FdhD, a sulfur carrier protein, as a designed nanobody's target

The target is the sulfur carrier protein FdhD, with this sequence: MDKTVRRPSIKVENGKSSRRPDSVSVESALSIAINKSGQTYELGLTMRTPGDDHDLVLGFLHSEGVIQSLECILSIESDDDRITVELDDSAKFNPHELTRRTTMTSSCGICGKESISNLLHMHGPELSSDFSITHLEVGKAVTGLRSMQSTFDLTGGTHACGRANIDGTIIDVKEDIGRHNAMDKLIGAAINKGELPIDKEVVVVSGRASFELVQKALKAGFPIMISVGAPSSLAVDIANEHGMTLVSFANEDRMTVFSASNRIC
The starting nanobody, numbered sequentially along its chain, is: QVQLQESGGGLVQAGGSLRLSCAASGYSISIYGMGWYRQAPGKEREFVAAITILGYTFYADSVKGRFTISRDNAKNTVYLQMNSLKPEDTAVYYCAAERDSEEGYDYWGQGTQVTVSS

Co-folded model of the target and the binder:
Amino acid sequence: MDKTVRRPSIKVENGKSSRRPDSVSVESALSIAINKSGQTYELGLTMRTPGDDHDLVLGFLHSEGVIQSLECILSIESDDDRITVELDDSAKFNPHELTRRTTMTSSCGICGKESISNLLHMHGPELSSDFSITHLEVGKAVTGLRSMQSTFDLTGGTHACGRANIDGTIIDVKEDIGRHNAMDKLIGAAINKGELPIDKEVVVVSGRASFELVQKALKAGFPIMISVGAPSSLAVDIANEHGMTLVSFANEDRMTVFSASNRIC
Amino acid sequence: QVQLQESGGGLVQAGGSLRLSCAASGYSISIYGMGWYRQAPGKEREFVAAITILGYTFYADSVKGRFTISRDNAKNTVYLQMNSLKPEDTAVYYCAAERDSEEGYDYWGQGTQVTVSS
């Protein structure tokens, strides 16, 4: 049996005032399954912060291209640490393709047989070309994300993703021990509100910009990503190839633009 | 797995130039983003320059316009051309390789000393 769990690298601190850390390995794992046409497909496990599992799975399935909206979803059933999504027969779900992609994204740095060029070829909506934000508004968005995180979560226990308007005002924030899970929760909440594509907003992430975060943001329609931490090489390549503005090393005083600088003014 | 070895460091007068090389062995760097970092005595390691798998380049503000990163995948080597050197450029320079590690760079070289005299 190969591992399907992402490698955790975050020390857990007490969460929000009503939360207590418990056994990290058992109670934080979520099992995800898909039902379609009378068949059940096990997608695997993810280590997550409980409480937003419906949003998490919706964002995940959207990012993987399984769903485009709620119209493909017949039901979502959750039971403690398991969530099952019933897909409509019309959904474009290929379990062979999804399983292969999931294995590739969960690798621990060991180079597989997958071509880098295959990772760089992904599709999403056309990004808005007339959308821009100032450096001051970038700083405001970063500060706003920080202020909306739980005080306990700021001490290194979780990652945050936020949606912001062009004036730098934060619209929504999601937190998780995994940065990719926080993004999926953010997108999943937007799906629940019928707000995709998110083509007039900025996404702000509290840590590094990974290629997977950029991929998820592109699929959701975000023209701009702001990360507090460093971008990865693949994240920069994907953002450049798809015309997304990627701003990293961002705080209230500074930032570095890695792609599509036309959206920063 | 990638093993990285820097060379080309040394003593140079202010205003001078140096070219650092980072030779990789064990695996092709063509599937890695490559970077240069530096650490002065008593200071934290800081970013200098990076070049992506597709060849996009990025620089710290302190070196922009003076330093140029390049790669030669056929020679499995990354370069840092350093021009108009200043005493504050004095540091140990490290080469690094990564693809999309959540921990940052996957591999680091041993470092090469650059000393810029006034």
Structures and outcomes alike are computed, not measured: the effect of each substitution was inferred from how favorably a structure prediction model rated the interface.

The first trial took the starting design as the reference and made the substitution I31V. Compared with the reference, I31V was predicted to reduce affinity for the target, by a clear margin. I31, in CDR1, rested against the target's I116, a contact between two greasy side chains. V31 could not be placed reliably. Valine is shorter than isoleucine, so it probably filled less of the space beside I116. The reference stayed as it was.

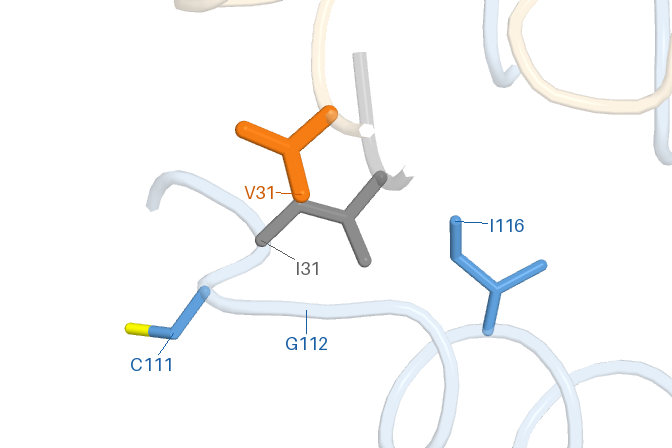
Close-up of I31V near the target's C111, G112 and I116, with the old side chain gray, the new one orange and the target's residues blue. Here and below, any dashes link polar atoms that lie close in one sampled model; the text goes by what most predictions agree on, which may be fewer bonds.

The second trial combined G33D in CDR1 with G104E in CDR3. Against the target, the G33D, G104E form was predicted to perform far worse than the reference. In the reference both glycines made only marginal contact, G33 with the target's S233 and G104 with its R208. Neither new side chain settled into a dependable position. Adding bulk and charge where there had been no side chain may have crowded the interface, but the pair cannot be separated. The reference was kept.

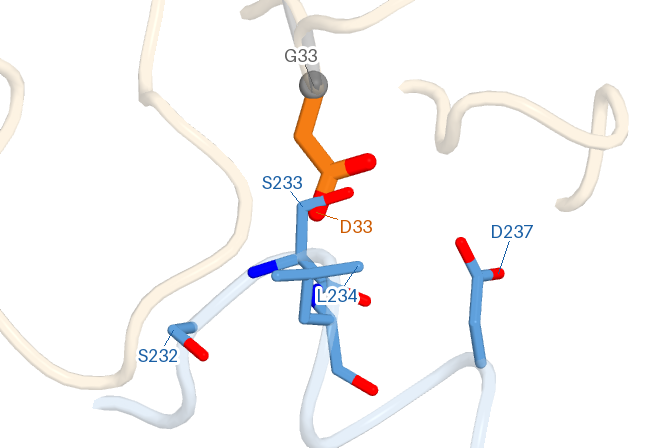
Close-up of G33D, laid onto the earlier design's pose, near the target's S232, S233, L234 and D237.

The third trial made E98S, in CDR3. With E98S assessed, the binder was predicted to underperform the reference by a wide margin. E98 lay against the target's S232 and S233, and its side chain hydrogen-bonded to the backbone of S233. No reliable placement emerged for S98. Serine is much shorter, so it probably could not reach as E98 had. E98 therefore remained in the reference.

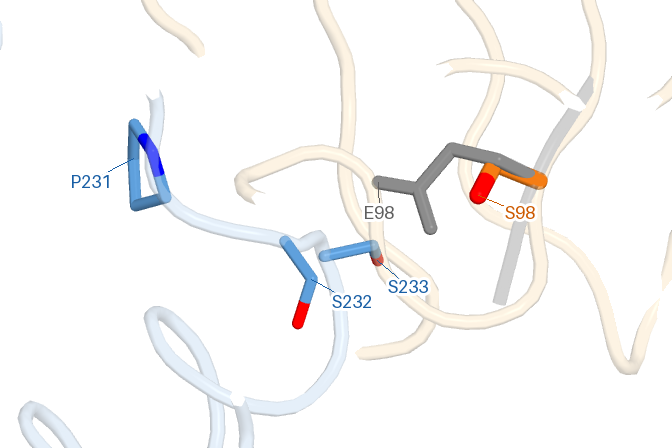
Close-up of E98S, laid onto the earlier design's pose, near the target's P231, S232 and S233.

The fourth trial paired T52W with Y56T, both in CDR2. Compared with the reference, T52W, Y56T was predicted to reduce affinity for the target severely. T52 had touched the target's V236 and hydrogen-bonded to D237, while Y56 had lain against N240 and hydrogen-bonded to E241. The model gave neither replacement a trustworthy position. Tryptophan is far bulkier than threonine, and threonine lacks tyrosine's ring, so both changes may have hurt; the trial does not say which mattered more. The reference did not change.

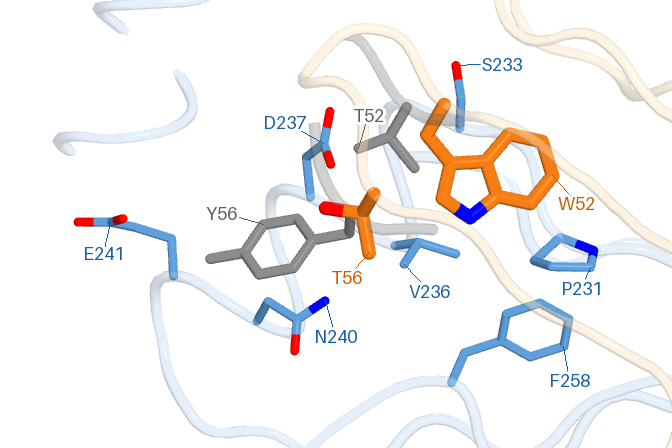
Close-up of T52W and Y56T near the target's P231, S233, V236, D237, N240, E241 and F258.

The fifth trial changed two neighbors in CDR3, R99Y and D100P. Against the target, the R99Y, D100P form was predicted to perform far worse than the reference. R99 had touched the target's C111 and L234. D100 had lain among S210, F211, S232 and L234, with hydrogen bonds to S232 and to the backbone of F211. Neither new residue was confidently placed. Proline has no acidic group to replace those hydrogen bonds, which is a likely part of the loss, though R99Y may have contributed. The reference stood.

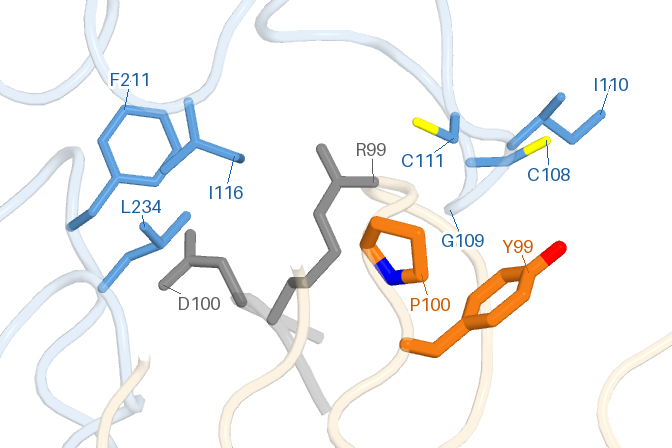
Close-up of R99Y and D100P, laid onto the earlier design's pose, near the target's C108, G109, I110, C111, I116, F211 and L234.

The sixth trial made R99L alone. With R99L assessed, the binder was predicted to underperform the reference, clearly but not drastically. The arginine had touched C111 and L234 of the target, and L99 had no well-defined pose. Leucine might have been expected to suit such nonpolar neighbors, so the contacts do not explain this result. R99 was retained.

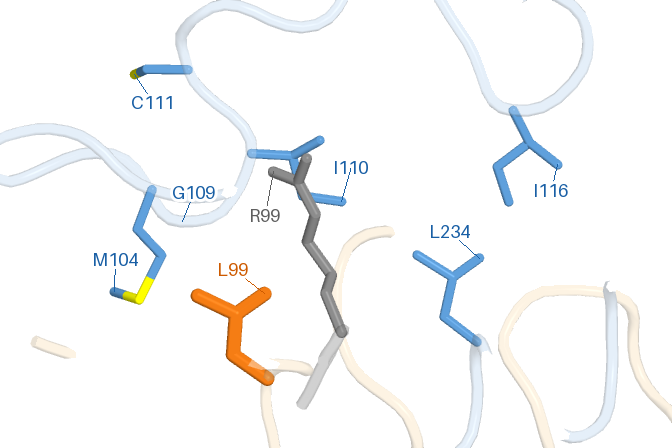
Close-up of R99L near the target's M104, G109, I110, C111, I116 and L234.

The seventh trial joined G33S in CDR1 with E102V in CDR3. Compared with the reference, G33S, E102V was predicted to reduce affinity for the target by a large amount. G33 sat at the edge of S233, and E102 made loose contact with the target's R179, H180 and R208. Neither replacement could be positioned with confidence. Valine removes a negative charge from beside two arginines, a plausible cost, but G33S was changed at the same time. The reference carried on unaltered.

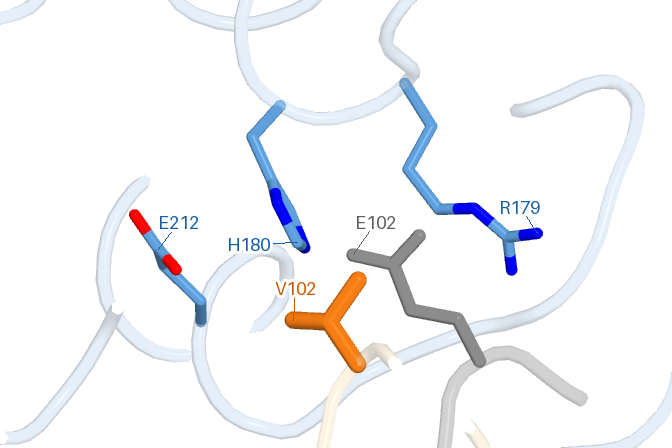
Close-up of E102V, laid onto the earlier design's pose, near the target's R179, H180 and E212.

The eighth trial made D100N. Against the target, the D100N form was predicted to perform worse than the reference, a plain loss. D100 had held the hydrogen bonds to S232 and to the backbone of F211, but N100 was left without a reliable pose. Asparagine is nearly the same size as aspartate but uncharged, so the negative charge itself probably helped here. D100 stayed in the reference.

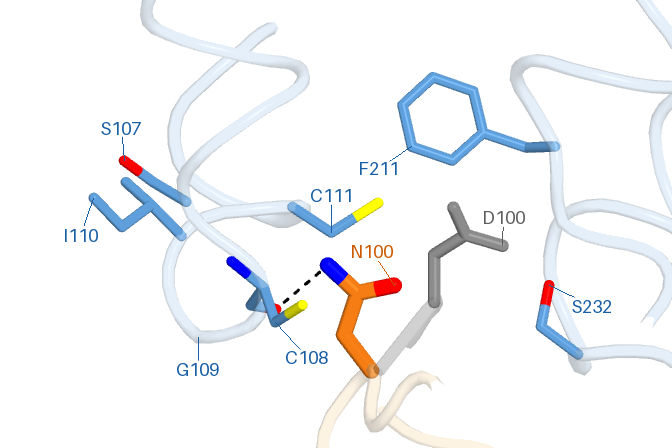
Close-up of D100N near the target's S107, C108, G109, I110, C111, F211 and S232.

The ninth trial returned to CDR1 with I31L and G33D together. With I31L, G33D assessed, the binder was predicted to underperform the reference by a wide margin. I31 had been in contact with the target's I116, and G33 had only brushed S233. The positions of L31 and D33 were both uncertain. Leucine keeps the greasy character of isoleucine, so the charged side chain at 33 may have been the heavier burden, but the trial cannot prove it. The reference was still the starting design.

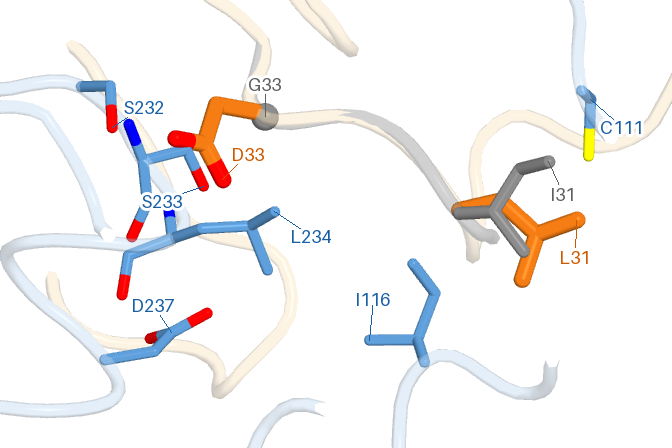
Close-up of I31L and G33D, laid onto the earlier design's pose, near the target's C111, I116, S232, S233, L234 and D237.

The tenth trial combined F58P in CDR2 with E98Q in CDR3. Compared with the reference, F58P, E98Q was predicted to enhance affinity for the target greatly. F58 had touched V236 and F258; P58 kept only F258. Q98 stayed loosely near R208, P231, S232 and S233. The binder also shifted, bringing its framework residues Y37 and F47 against the target's F249 and E44 into a salt bridge with R254. In exchange, I53 lost L234, and D100 lost S210 and the backbone of F211. The new framework contacts probably outweighed these losses, but neither substitution can be credited alone. Both were carried forward, making this the new reference.

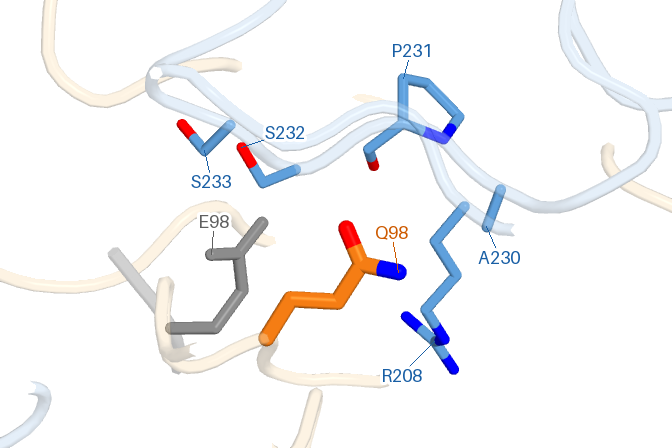
Close-up of E98Q near the target's R208, A230, P231, S232 and S233.

The eleventh trial added S101T, in CDR3, to that reference. Against the target, the S101T form was predicted to perform far worse than the reference. S101 had only skimmed the target's R179, and T101 had no lasting contact. The pose moved, and Y37 lost F249 while E44 lost its salt bridge with R254. Threonine's extra bulk may have disturbed the loop, though the direct contacts at 101 are too slight to show how. S101 was kept.

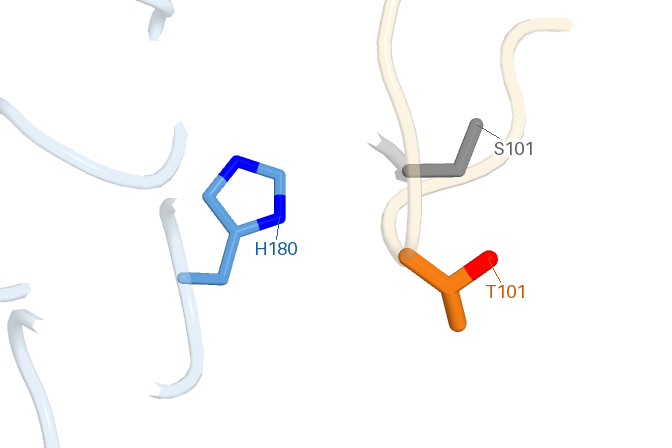
Close-up of S101T, with the old binder laid onto the new pose, near the target's H180.

The twelfth trial made P58H. With P58H assessed, the binder was predicted to underperform the reference by a clear margin. H58 touched both T256 and F258, where P58 had met F258 alone, and E102 gained contact with R179 and a backbone hydrogen bond to R208. But the pose shifted, costing Y37 and F47 their contact with F249 and E44 its salt bridge with R254. The larger histidine probably favored a placement in which local gains did not repay the framework losses. P58 remained.

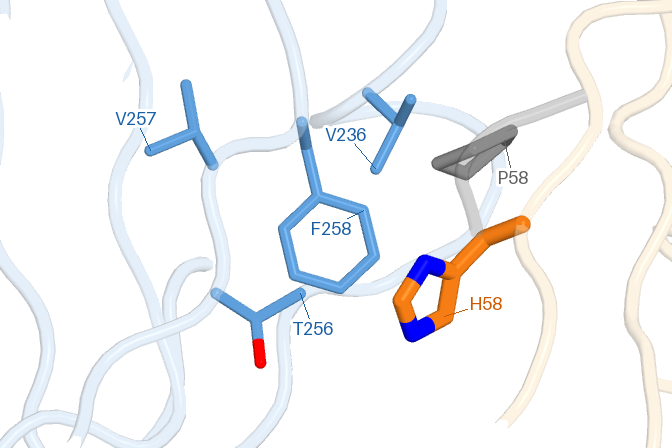
Close-up of P58H near the target's V236, T256, V257 and F258.

The thirteenth trial paired D100F with G104R, both in CDR3. Compared with the reference, D100F, G104R was predicted to reduce affinity for the target severely. In this comparison D100 had no stable contact in the reference, whereas F100 lay against C111 and L234. R104, like G104, stayed only loosely near R208. T52 gained S233, and Y56 lost E241. Losing the acidic group at 100 may again have been costly, but G104R could share the blame. Neither was carried forward.

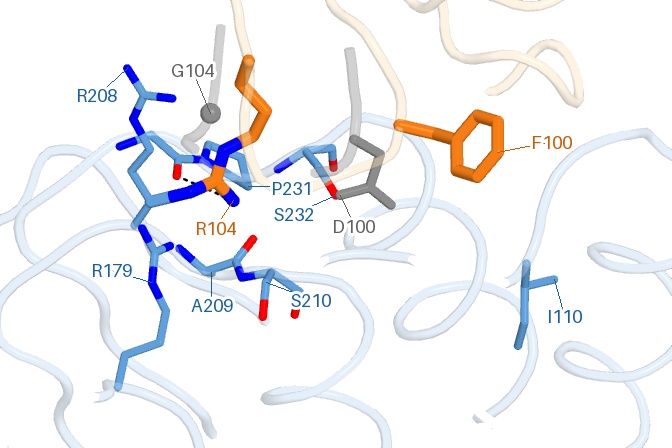
Close-up of D100F and G104R near the target's I110, R179, R208, A209, S210, A230, P231 and S232.

The fourteenth trial combined L54W in CDR2 with Q98S in CDR3. Against the target, the L54W, Q98S form was predicted to perform far worse than the reference. L54 had touched I116, D237 and E241, and its backbone had hydrogen-bonded to D237; Q98 had stayed loosely near R208, P231, S232 and S233. Both new residues lacked a dependable placement. Tryptophan may be too large for its site and serine too short for its own, but the effects are not separable. The reference held.

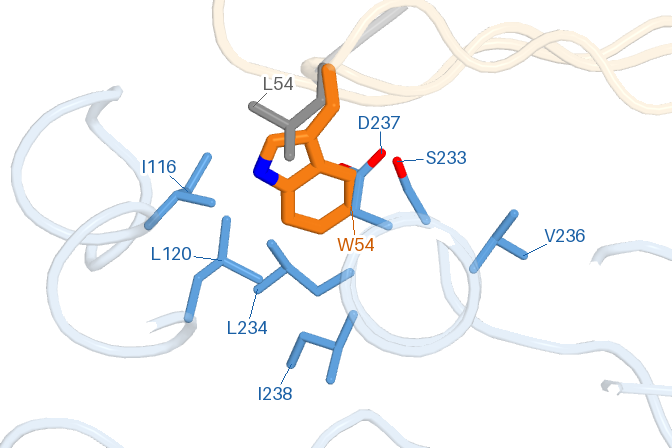
Close-up of L54W, laid onto the earlier design's pose, near the target's I116, L120, S233, L234, V236, D237 and I238.

The fifteenth trial made T52Q. With T52Q assessed, the binder was predicted to underperform the reference by a wide margin. T52 had touched V236 and D237 and hydrogen-bonded to D237, while Q52 could not be placed reliably. Glutamine is also polar, so its greater length is the likelier problem. T52 stayed.

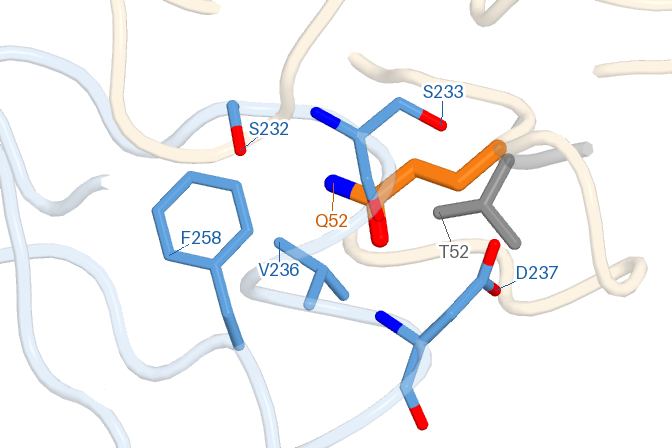
Close-up of T52Q, laid onto the earlier design's pose, near the target's S232, S233, V236, D237 and F258.

The sixteenth trial made M34L, in CDR1. Compared with the reference, M34L was predicted to enhance affinity for the target, a plain gain. Neither M34 nor L34 had a steady contact with the target, so the contacts do not explain it; an effect on the binder's own packing is possible. M34L was carried forward.

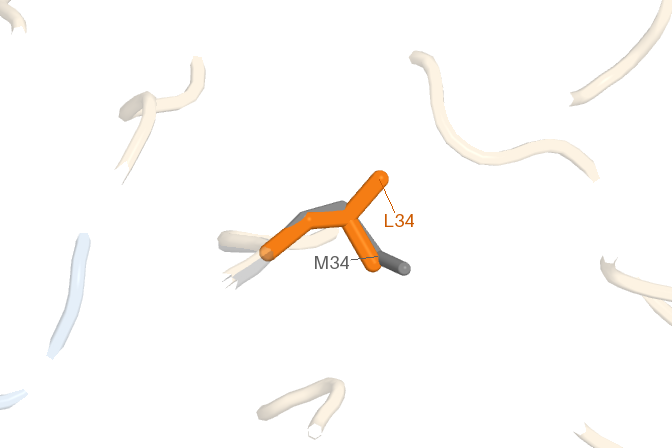
Close-up of M34L, where no target residue lies close enough to be drawn.

The best design overall therefore carried F58P, E98Q and M34L, and was predicted to bind far better than the starting design, with moderate confidence in its interface: QVQLQESGGGLVQAGGSLRLSCAASGYSISIYGLGWYRQAPGKEREFVAAITILGYTPYADSVKGRFTISRDNAKNTVYLQMNSLKPEDTAVYYCAAQRDSEEGYDYWGQGTQVTVSS

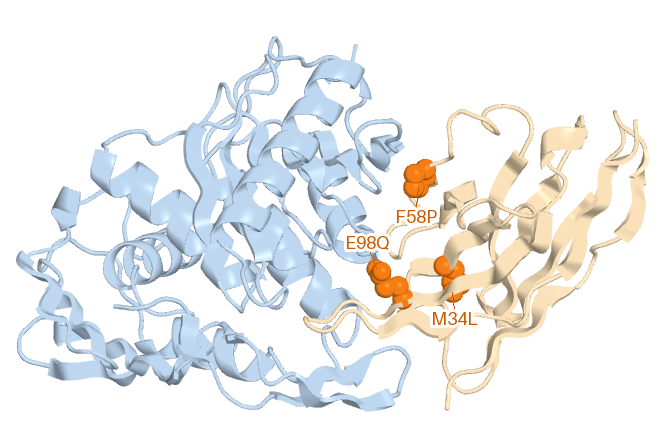
The whole final complex, with the target pale blue, the binder pale orange and the side chains that differ from the start shown as orange spheres.

What the predictions favor against FdhD is a binder whose CDR2 lies along the target's I116 and the stretch from S233 to E241. Position 52 wants a small polar residue: T52 meets D237, and the larger glutamine fared badly alone, as did tryptophan in a pair. I53 and L54 supply greasy side chains and backbone hydrogen bonds, and Y56 supplies a ring and a hydrogen bond to E241. I53 was never varied, and the other two were changed only in pairs. Position 58 favors compact proline against F258 over histidine, leaving Y37 and F47 to offer aromatic surface to F249.

In CDR3, position 98 suits a long polar side chain that can reach S232 and S233; serine is probably too short. Position 100 calls for an acid near S232, since even asparagine was predicted to be worse. E102 and D106 place acids beside H180 and R208, although E102 was tested only in a pair and D106 not at all. S101 and R99 are best left alone, for reasons the contacts do not reveal. In CDR1, isoleucine was favored over valine at 31 and leucine over methionine at 34. Side chains at 33 and 104 are best avoided, with the caution that both glycines were changed only alongside other residues.